# Designing an antibody Fv against a Rho-binding antiterminator

The target is a Rho-binding antiterminator from the Bacteroidota/Chlorobiota group, possibly a single domain of the protein.

Target sequence: MTDKYKPISCTYHDILESVTVMKEICNIVYIDEQKVQHSVRSRITDIFARSGEEYIKLEDGTLIRLDRIRLVNETWFDQDKC

Starting design: VH: EVQLVQSGAEVKKPGASVKVSCKASGYIVERYYMYWVRQAPGQGLEWIGEILSKLDVRNFNEKFKSRATLTVDTSTSTAYLELSSLRSEDTAVYYCARIGTLNYWGQGTLVTVSS VL: DIQMTQSPSSLSASVGDRVTITCKASQNIGIDLAWFQQKPGKAPKGLIRSAGRLLSGVPSRFSGSGSGTDFTLTISSLQPEDFATYYCQQTNRIPLTFGQGTKVEIK

The two are predicted to dock like this:
């Protein structure tokens, strides 16, 4: 099941780009397509767009759609609009 | 200002349990990771685990996973470490901490385990 | 578990001295290393994260460097308040392990 993509705040994009460029290890909490919560420790290796949706890529190749991210380190990804 | 204030020293016998409290003020305790670290007398630091209670996330050093319980009571803004089946080697100062871009530490809680 | 080994275990120095402490990881940890300062009877205080990034409020005489397995903490001009024990900690993977500590004493 795939929910409709909801773009996230520009502030969150900036945070994701920053940790990616700095190659920081991150604590990431996200919800997958099956509504299951995951807590992982990984660097973000890429940020990209595909078919109008934006994703981050983790070290193990996992792709996370940005609107499914709940927390990166100390930053909560509330669904506030840009 | 952020403060972490821990419960007082405890003396326990082997086989007992201890529950150390860490009262947080100046921030929303359940929205940040709370770390627990201990230090045996005259020795270095040992990471026990962490909790992010808002999202029900807990990570443990495997050494403690079967004996340690981490909780947060949001109504009192208090984090807890409970350690069961105590042994003499569990004698240590136990610290709570919020570690991130800014670091805040509790004052420590001495737990002494002796026969 | 990743073992963290500090050198030296202790050192004596005078105010104004340049002090260097090393930390070696048993496995490659990239830049995922933090440094802490602890004074007797006190909780630790964070100094550096990500090998070389100073935390807010930490004096600029502290610096960190390194990547992979070999890391250093440098105090460029030792001050009276810097006499303490210093710990490195790897933050690459759980359990988040510390070095055994380096005690810096007044000569």
């Amino acid at each position: 099941m795939t929910d409709k993509y909801k773009p996230i705040s520009c502030t969150y994009h900036d945070i994701l780009e920053s940790v990616t460029v700095m190659k920081e290890i991150c604590n990431i909490v996200y919800i997958d397509e099956q509504k299951v919560q995951h807590s992982v420790r990984s660097r973000i290796t890429d940020i990209f767009a595909r078919s109008g949706e934006e994703y981050i890529k983790l070290e193990d190749g996992t792709l996370i759609r940005l609107d499914r991210i709940r927390l990166v380190n100390e930053t909560w990804f509330d669904q506030d609009k840009c | 200002e952020v403060q972490l204030v821990q419960s007082g020293a405890e003396v326990k016998k082997p086989g007992a349990s201890v529950k150390v409290s860490c009262k947080a003020s100046g921030y929303i305790v359940e929205r940040y990771y709370m770390y627990w670290v201990r230090q045996a007398p005259g020795q270095g630091l040992e990471w026990i685990g962490e909790i992010l209670s808002k999202l029900d996330v807990r990570n443990f050093n495997e050494k403690f996973k079967s004996r340690a319980t981490l909780t947060v009571d949001t109504s009192t803004s208090t984090a807890y470490l409970e350690l069961s089946s105590l042994r003499s080697e569990d004698t240590a100062v136990y610290y709570c901490a919020r570690i991130g871009t800014l670091n805040y530490w509790g004052q420590g809680t001495l737990v002494t385990v002796s026969s | 578990d990743i073992q963290m080994t500090q050198s030296p275990s202790s050192l004596s120095a005078s105010v104004g001295d340049r002090v260097t402490i090393t930390c070696k990881a048993s496995q490659n940890i990239g830049i995922d290393l933090a440094w802490f300062q602890q004074k007797p009877g006190k909780a630790p205080k964070g100094l550096i994260r990500s090998a070389g990034r100073l935390l807010s409020g930490v004096p600029s005489r502290f610096s960190g460097s390194g990547s992979g397995t070999d890391f250093t903490l440098t105090i460029s001009s030792l001050q009276p308040e810097d006499f303490a024990t210093y710990y490195c900690q790897q933050t690459n993977r759980i359990p988040l392990t510390f070095g055994q500590g380096t005690k810096v004493e007044i000569k």

The site spans strand residues N27, V29, Q37, S39, R41, R70 and L71, loop residues K23, E24, I25, R43, N73, E74, W76 and D78, and helical M22.

Binder positions carry H: for the heavy chain or L: for the light chain, and target residues have no prefix. Numbering is sequential along each chain. Every structure and binding outcome here is computed, and none is measured. Each variant is built on, and compared with, the best design so far.

## Variant 1: T to N at position H:101

Does this replacement loosen the binder's hold on the target?

Result: No, the predicted hold is about the same. In CDR-H3, threonine hydrogen-bonds to E74, whereas asparagine only grazes it, suggesting that this bond is dispensable. The threonine stays.

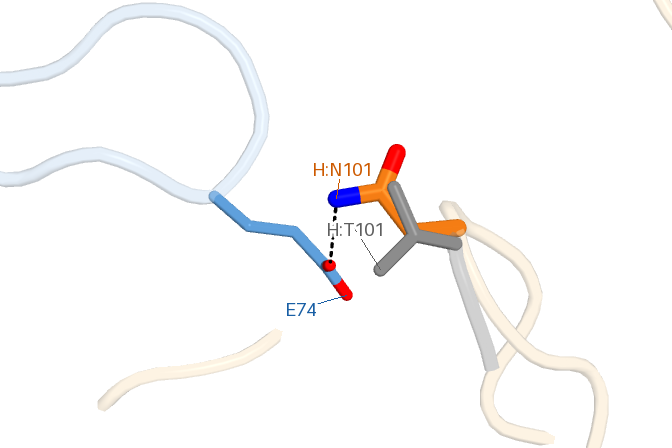
T to N at H:101 near E74, with the old side chain gray, the new one orange and target residues blue. Dashes in these pictures mark polar contacts in a single prediction; the text follows the consensus of the predictions, so the two can differ.

## Variant 2: L to F at position H:55, G to T at position L:52

What is the expected effect on binding?

Result: Binding is expected to diminish. In CDR-H2, leucine packs against V29, R70 and W76 and makes a backbone hydrogen bond to Q37. Phenylalanine keeps these contacts and adds packing on Q37, while L:52 in CDR-L2 has no steady contact either way.

Elsewhere, L:I31 gains packing on K23 and L:L96 on R41, but the H:R31 salt bridge to D78 and the H:T101 bond to E74 disappear. Those losses may outweigh the gains. Neither replacement is kept.

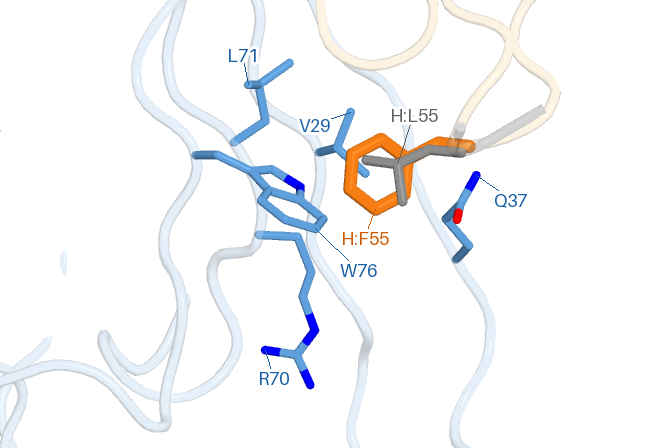
L to F at H:55 with V29, Q37, R70, L71 and W76.

## Variant 3: G to Y at position L:30

Does this variant show enhanced affinity over the best design so far?

Result: Yes, predicted affinity is enhanced. Glycine in CDR-L1 has no side chain and hardly reaches R43, while tyrosine packs against it. An aromatic ring suits arginine's flat, charged end and long stem, which plausibly explains the gain. L:Y30 is carried forward.

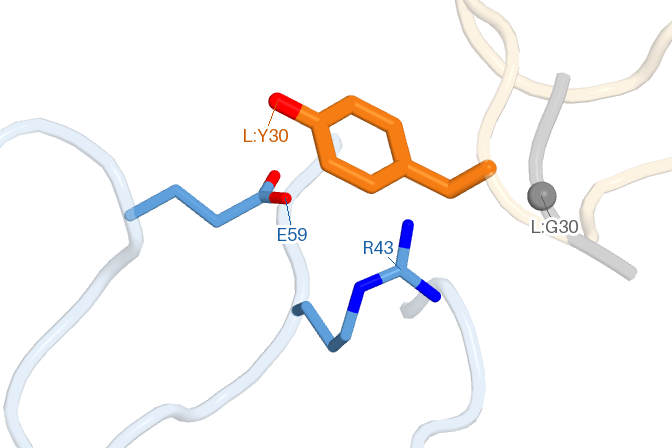
G to Y at L:30 with R43 and E59.

## Variant 4: L to F at position H:55

Does this replacement, made alone, make the binder stickier?

Result: No, it is predicted to be far less sticky. Phenylalanine retains leucine's contacts and adds packing on Q37 and L71, but neighboring H:L52 loses its own packing on L71. The larger ring may crowd a patch that the two leucines share well. H:L55 stays.

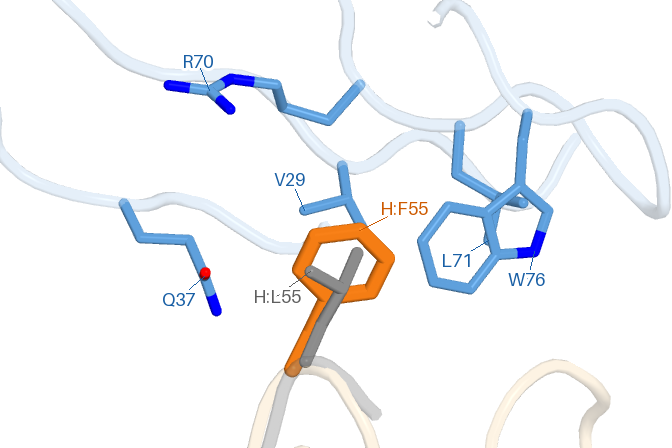
L to F at H:55 beside V29, Q37, R70, L71 and W76.

## Variant 5: L to I at position H:52, R to F at position H:98

Do these replacements reduce the hold on the target?

Result: Yes, the modelled hold is reduced. In CDR-H2, leucine packs on L71, but isoleucine, which branches nearer the backbone, only brushes L71 and W76. H:L55 picks up packing on L71. In CDR-H3, uncharged phenylalanine gives up arginine's salt bridge to E74 and finds no lasting contact. Either loss could matter, and both replacements are dropped.

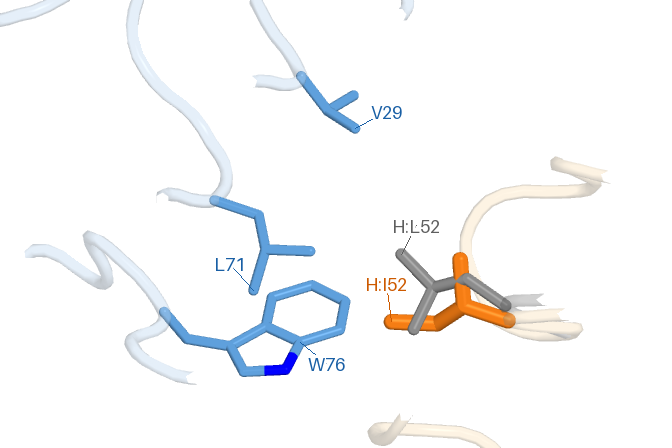
L to I at H:52 with V29, L71 and W76.

## Variant 6: Y to H at position H:35, D to Y at position L:32

How is binding expected to respond?

Result: It is expected to fall sharply, and no reliable complex emerges. H:Y35 in CDR-H1 only skims N27 and R41, whereas L:D32 in CDR-L1 packs on I25 and forms a salt bridge with R43. Tyrosine may be too bulky at L:32, though the histidine could also contribute. Neither is kept.

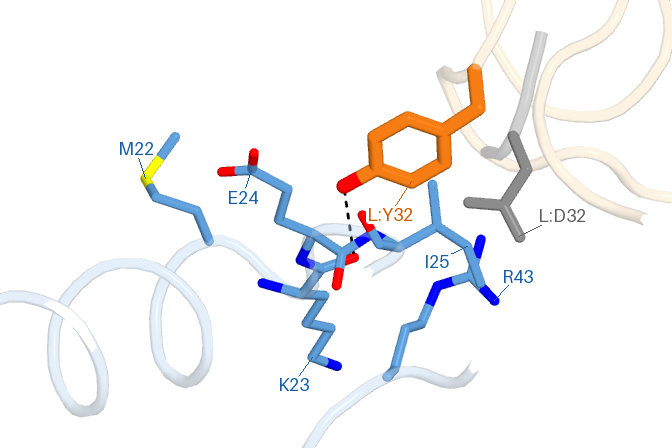
D to Y at L:32 with M22, K23, E24, I25 and R43.

## Variant 7: V to P at position H:57, N to I at position L:92

Is affinity enhanced in this variant?

Result: No, predicted affinity is greatly diminished, and the binder's placement becomes uncertain. H:V57 in CDR-H2 packs on S39, and L:N92 in CDR-L3 lightly touches I25, R41 and R43. Proline could distort its loop, and isoleucine puts a nonpolar group beside two arginines, but their effects cannot be separated. Both are discarded.

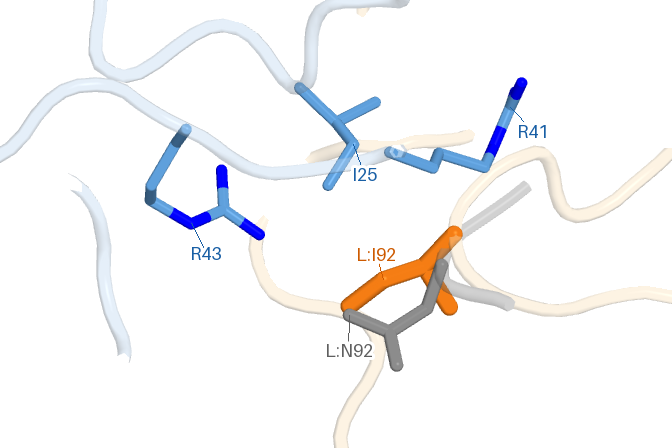
N to I at L:92 with I25, R41 and R43.

## Variant 8: L to N at position H:55

Does asparagine here make the binder stickier?

Result: No, it is predicted to be much less sticky, with no dependable bound arrangement. Asparagine is close to leucine in size but polar, so it probably makes a poor partner for V29, W76 and the stem of R70. The leucine remains.

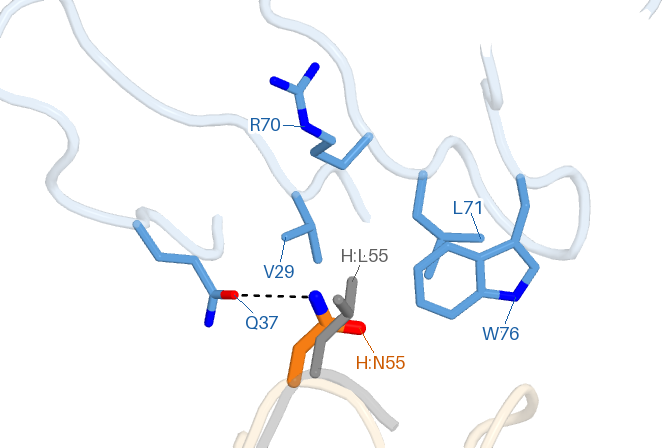
L to N at H:55 with V29, Q37, R70, L71 and W76.

## Variant 9: T to G at position H:101, Y to V at position L:30

Does this pair weaken the hold?

Result: No, the computed hold is essentially unaffected. Glycine still hydrogen-bonds to E74, using its backbone, and valine packs on R43 as tyrosine does. This suggests that L:30 can do its job without a ring, although the pair could hide offsetting effects. The best design so far is unchanged.

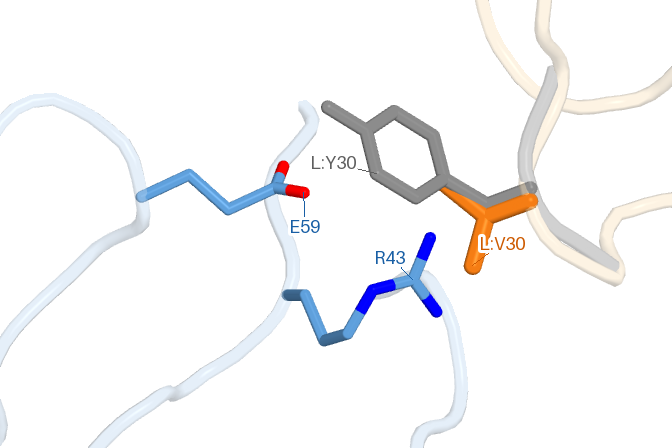
Y to V at L:30 with R43 and E59.

## Variant 10: R to E at position H:98, G to E at position H:100

What effect on binding is expected?

Result: Binding is expected to diminish greatly, and the complex cannot be modelled with confidence. H:R98 forms a salt bridge with E74, and H:G100 lies just within reach of it. The replacements remove that bridge and bring two negative charges into CDR-H3 near an acidic residue, so repulsion is a likely cause. Neither is kept.

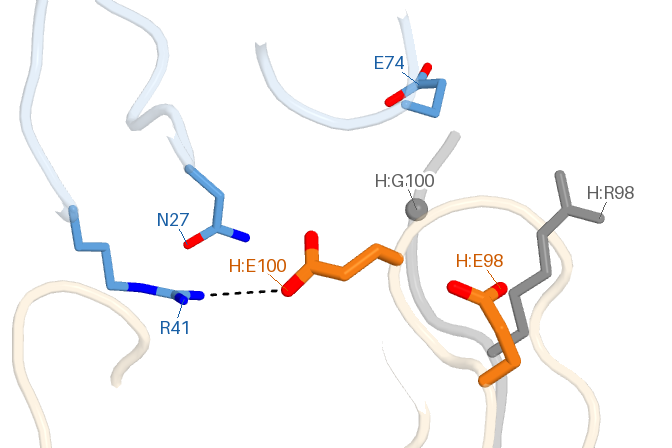
R to E at H:98 and G to E at H:100 with N27, R41 and E74.

## Variant 11: N to D at position L:92, L to Y at position L:96

Does this variant have higher affinity than the best design so far?

Result: No, predicted affinity is far lower. Both CDR-L3 positions start with only glancing contacts. Aspartate gains a salt bridge to R43 and a backbone hydrogen bond to R41, and tyrosine packs on and hydrogen-bonds to R41.

However, H:R98 loses its bridge to E74 and L:R53 its packing on M22. The local gains may shift the Fv at the expense of the wider interface. Both replacements are dropped.

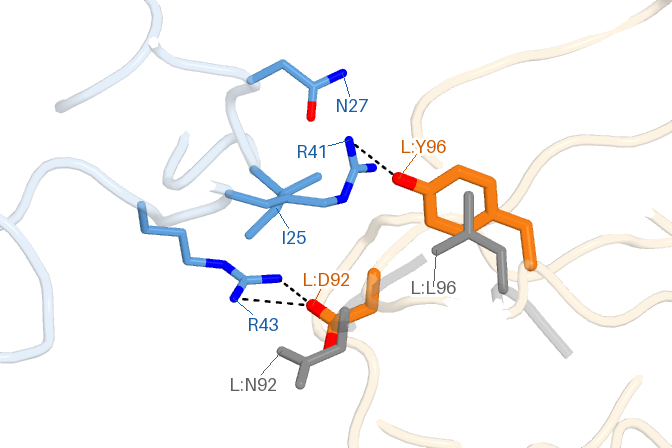
N to D at L:92 and L to Y at L:96 with I25, N27, R41 and R43.

## Variant 12: I to Y at position L:31, L to I at position L:96

Is the binder stickier with this pair?

Result: No, it is modelled as less sticky. L:I31 in CDR-L1 brushes M22, K23 and R43, while tyrosine makes no steady contact. L:96 grazes R41 with either side chain. These small differences do not clearly explain the decline. Neither replacement is kept.

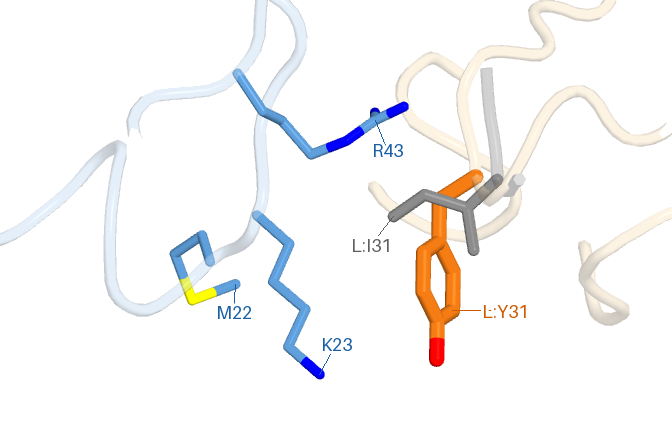
I to Y at L:31 with M22, K23 and R43.

## Variant 13: L to N at position H:55, Y to A at position L:30

Is the hold on the target reduced?

Result: Yes, the predicted hold is greatly reduced, with no trustworthy placement. The pair removes leucine from the V29 and W76 patch and shortens the side chain packing on R43. Asparagine alone has a similar outcome in variant 8, so little can be inferred about alanine. Both are discarded.

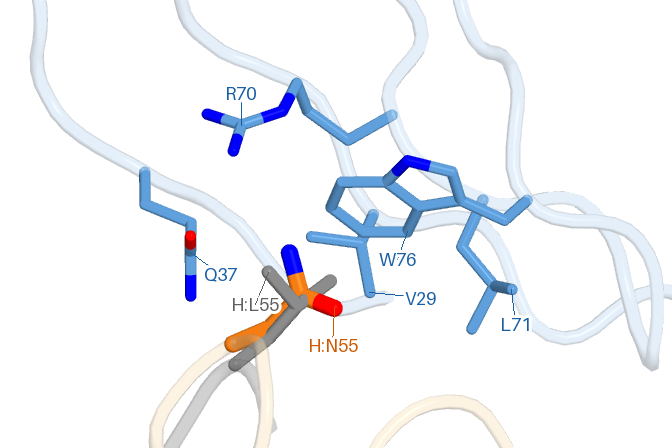
L to N at H:55 beside V29, Q37, R70, L71 and W76.

## Variant 14: T to D at position H:101, D to S at position L:32

What are these replacements expected to do to binding?

Result: They are expected to enhance it. Serine keeps the packing on I25 and trades aspartate's salt bridge with R43 for a hydrogen bond. L:N92 also gains a hydrogen bond to R43, while L:R53 loses its packing on M22.

At H:101, threonine's bond to E74 gives way to a like charge close by, normally a cost. A better hydrogen-bond arrangement around R43 may compensate, but neither replacement is tested alone. Both are carried forward.

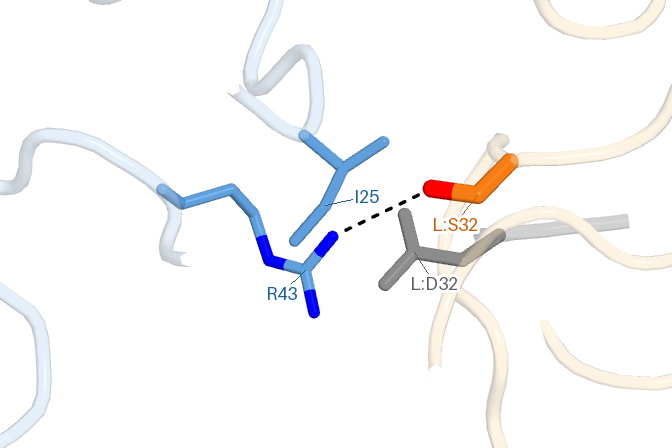
D to S at L:32 with I25 and R43.

## Variant 15: I to T at position H:28, L to V at position L:33

Does this variant show enhanced affinity?

Result: Yes, computed affinity is enhanced. Neither H:28 in CDR-H1 nor L:33 in CDR-L1 touches the target steadily, before or after, so contacts do not explain the gain. The smaller side chains might help their loops settle. Both are carried forward.

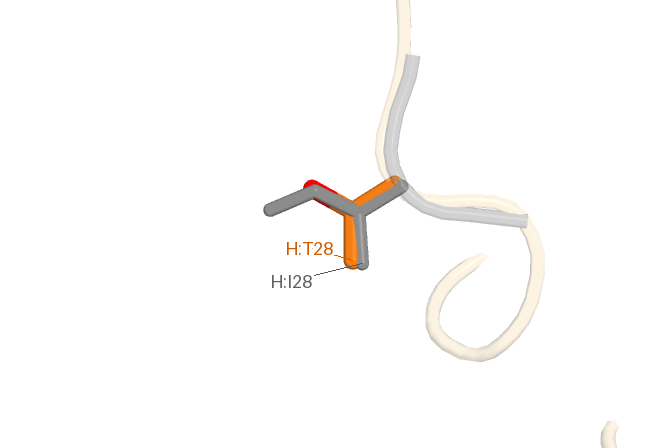
I to T at H:28, with no target residue close enough to be drawn.

## Variant 16: Y to K at position H:32, L to H at position H:55

Do these replacements make the binder stickier?

Result: No, it is predicted to be far less sticky, and its position on the target is unresolved. Lysine could in principle pair with E74, but it removes the CDR-H1 ring that packs there. Histidine puts a polar ring into leucine's largely hydrophobic patch. Either could be responsible, and neither is kept.

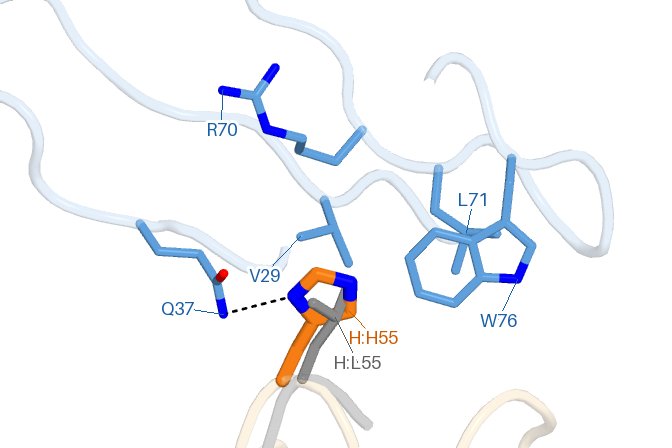
L to H at H:55 with V29, Q37, R70, L71 and W76.

## Variant 17: L to F at position H:52, L to F at position L:96

Do the two phenylalanines loosen the hold?

Result: Yes, the modelled hold is much weaker, and no convincing complex forms. H:L52 packs on L71, while L:L96 just reaches R41. Larger, rigid rings may crowd either spot. Both leucines stay.

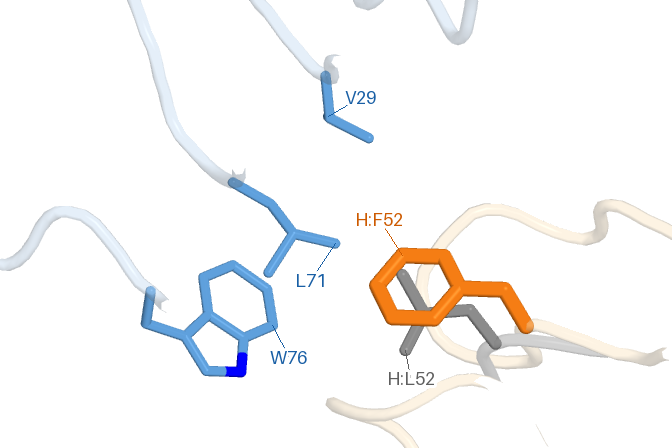
L to F at H:52 with V29, L71 and W76.

## Variant 18: Y to N at position H:33, R to W at position H:98

What is the expected effect of this pair?

Result: Binding is expected to drop steeply. In CDR-H1, tyrosine packs on N27, which the shorter asparagine scarcely reaches. Tryptophan loses arginine's salt bridge to E74 and makes no steady contact.

The changes spread: framework residue L:R49 switches its bridge from E24 to E74, H:Y32 loses its packing on E74, H:L52 moves from L71 to W76, and L:I31 gains packing on E24. The Fv appears to settle less favorably. Neither replacement is kept.

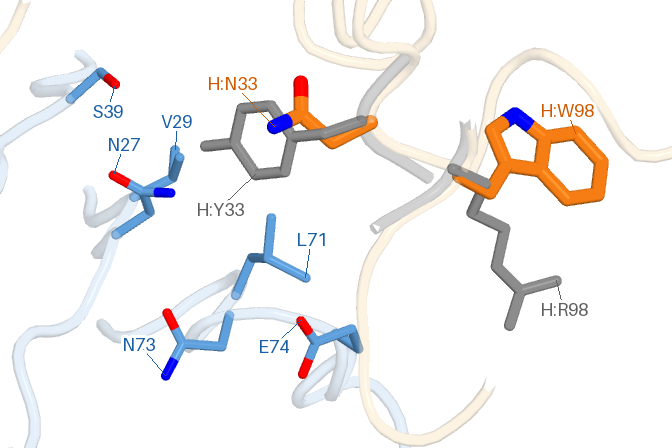
Y to N at H:33 and R to W at H:98 with N27, V29, S39, L71, N73 and E74.

## The overall best design

Variant 15 is the overall best, with a confidently modelled interface and far better predicted binding than the start. It carries G to Y at L:30, D to S at L:32, L to V at L:33, I to T at H:28 and T to D at H:101.

Final design: VH: EVQLVQSGAEVKKPGASVKVSCKASGYTVERYYMYWVRQAPGQGLEWIGEILSKLDVRNFNEKFKSRATLTVDTSTSTAYLELSSLRSEDTAVYYCARIGDLNYWGQGTLVTVSS VL: DIQMTQSPSSLSASVGDRVTITCKASQNIYISVAWFQQKPGKAPKGLIRSAGRLLSGVPSRFSGSGSGTDFTLTISSLQPEDFATYYCQQTNRIPLTFGQGTKVEIK

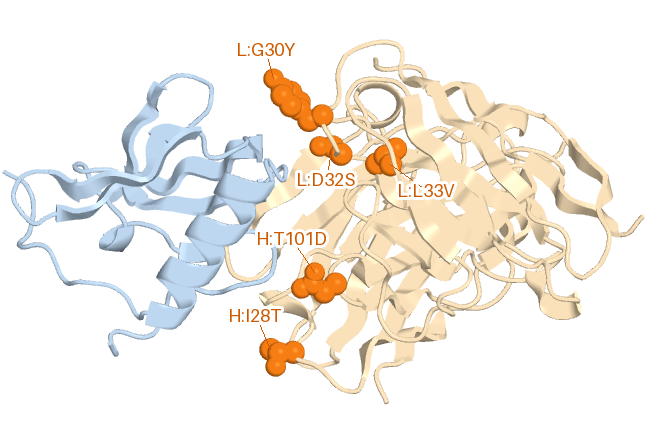
The whole final complex, with the target pale blue, the binder pale orange and side chains that differ from the start as orange spheres.

## What this target wants from a binder

The predictions favor leucine at H:55, against V29, R70 and W76, supported by H:L52 on L71. Alone, both a larger ring and a polar amide at H:55 fare much worse.

Around E74, they favor H:R98 for its salt bridge, with H:Y32 packing alongside and H:Y33 on N27, although these positions are only changed in pairs. H:101 is tolerant, and even aspartate makes a backbone hydrogen bond to E74 in the final model.

At R43, they favor a packing side chain at L:30, such as tyrosine or perhaps valine, and small polar partners such as L:S32 and L:N92.

The final interface also keeps salt bridges from H:R31 to D78 and from L:R49 and L:R53 to E24, packing of H:R31 and H:K54 on W76, and a backbone bond from L:T91 to R41. These positions are never varied.

The predictions argue against replacing H:L55 or H:R98 and, less certainly, against bulky rings at H:52, L:32 or L:96. They also disfavor gaining local contacts at the cost of established ones elsewhere.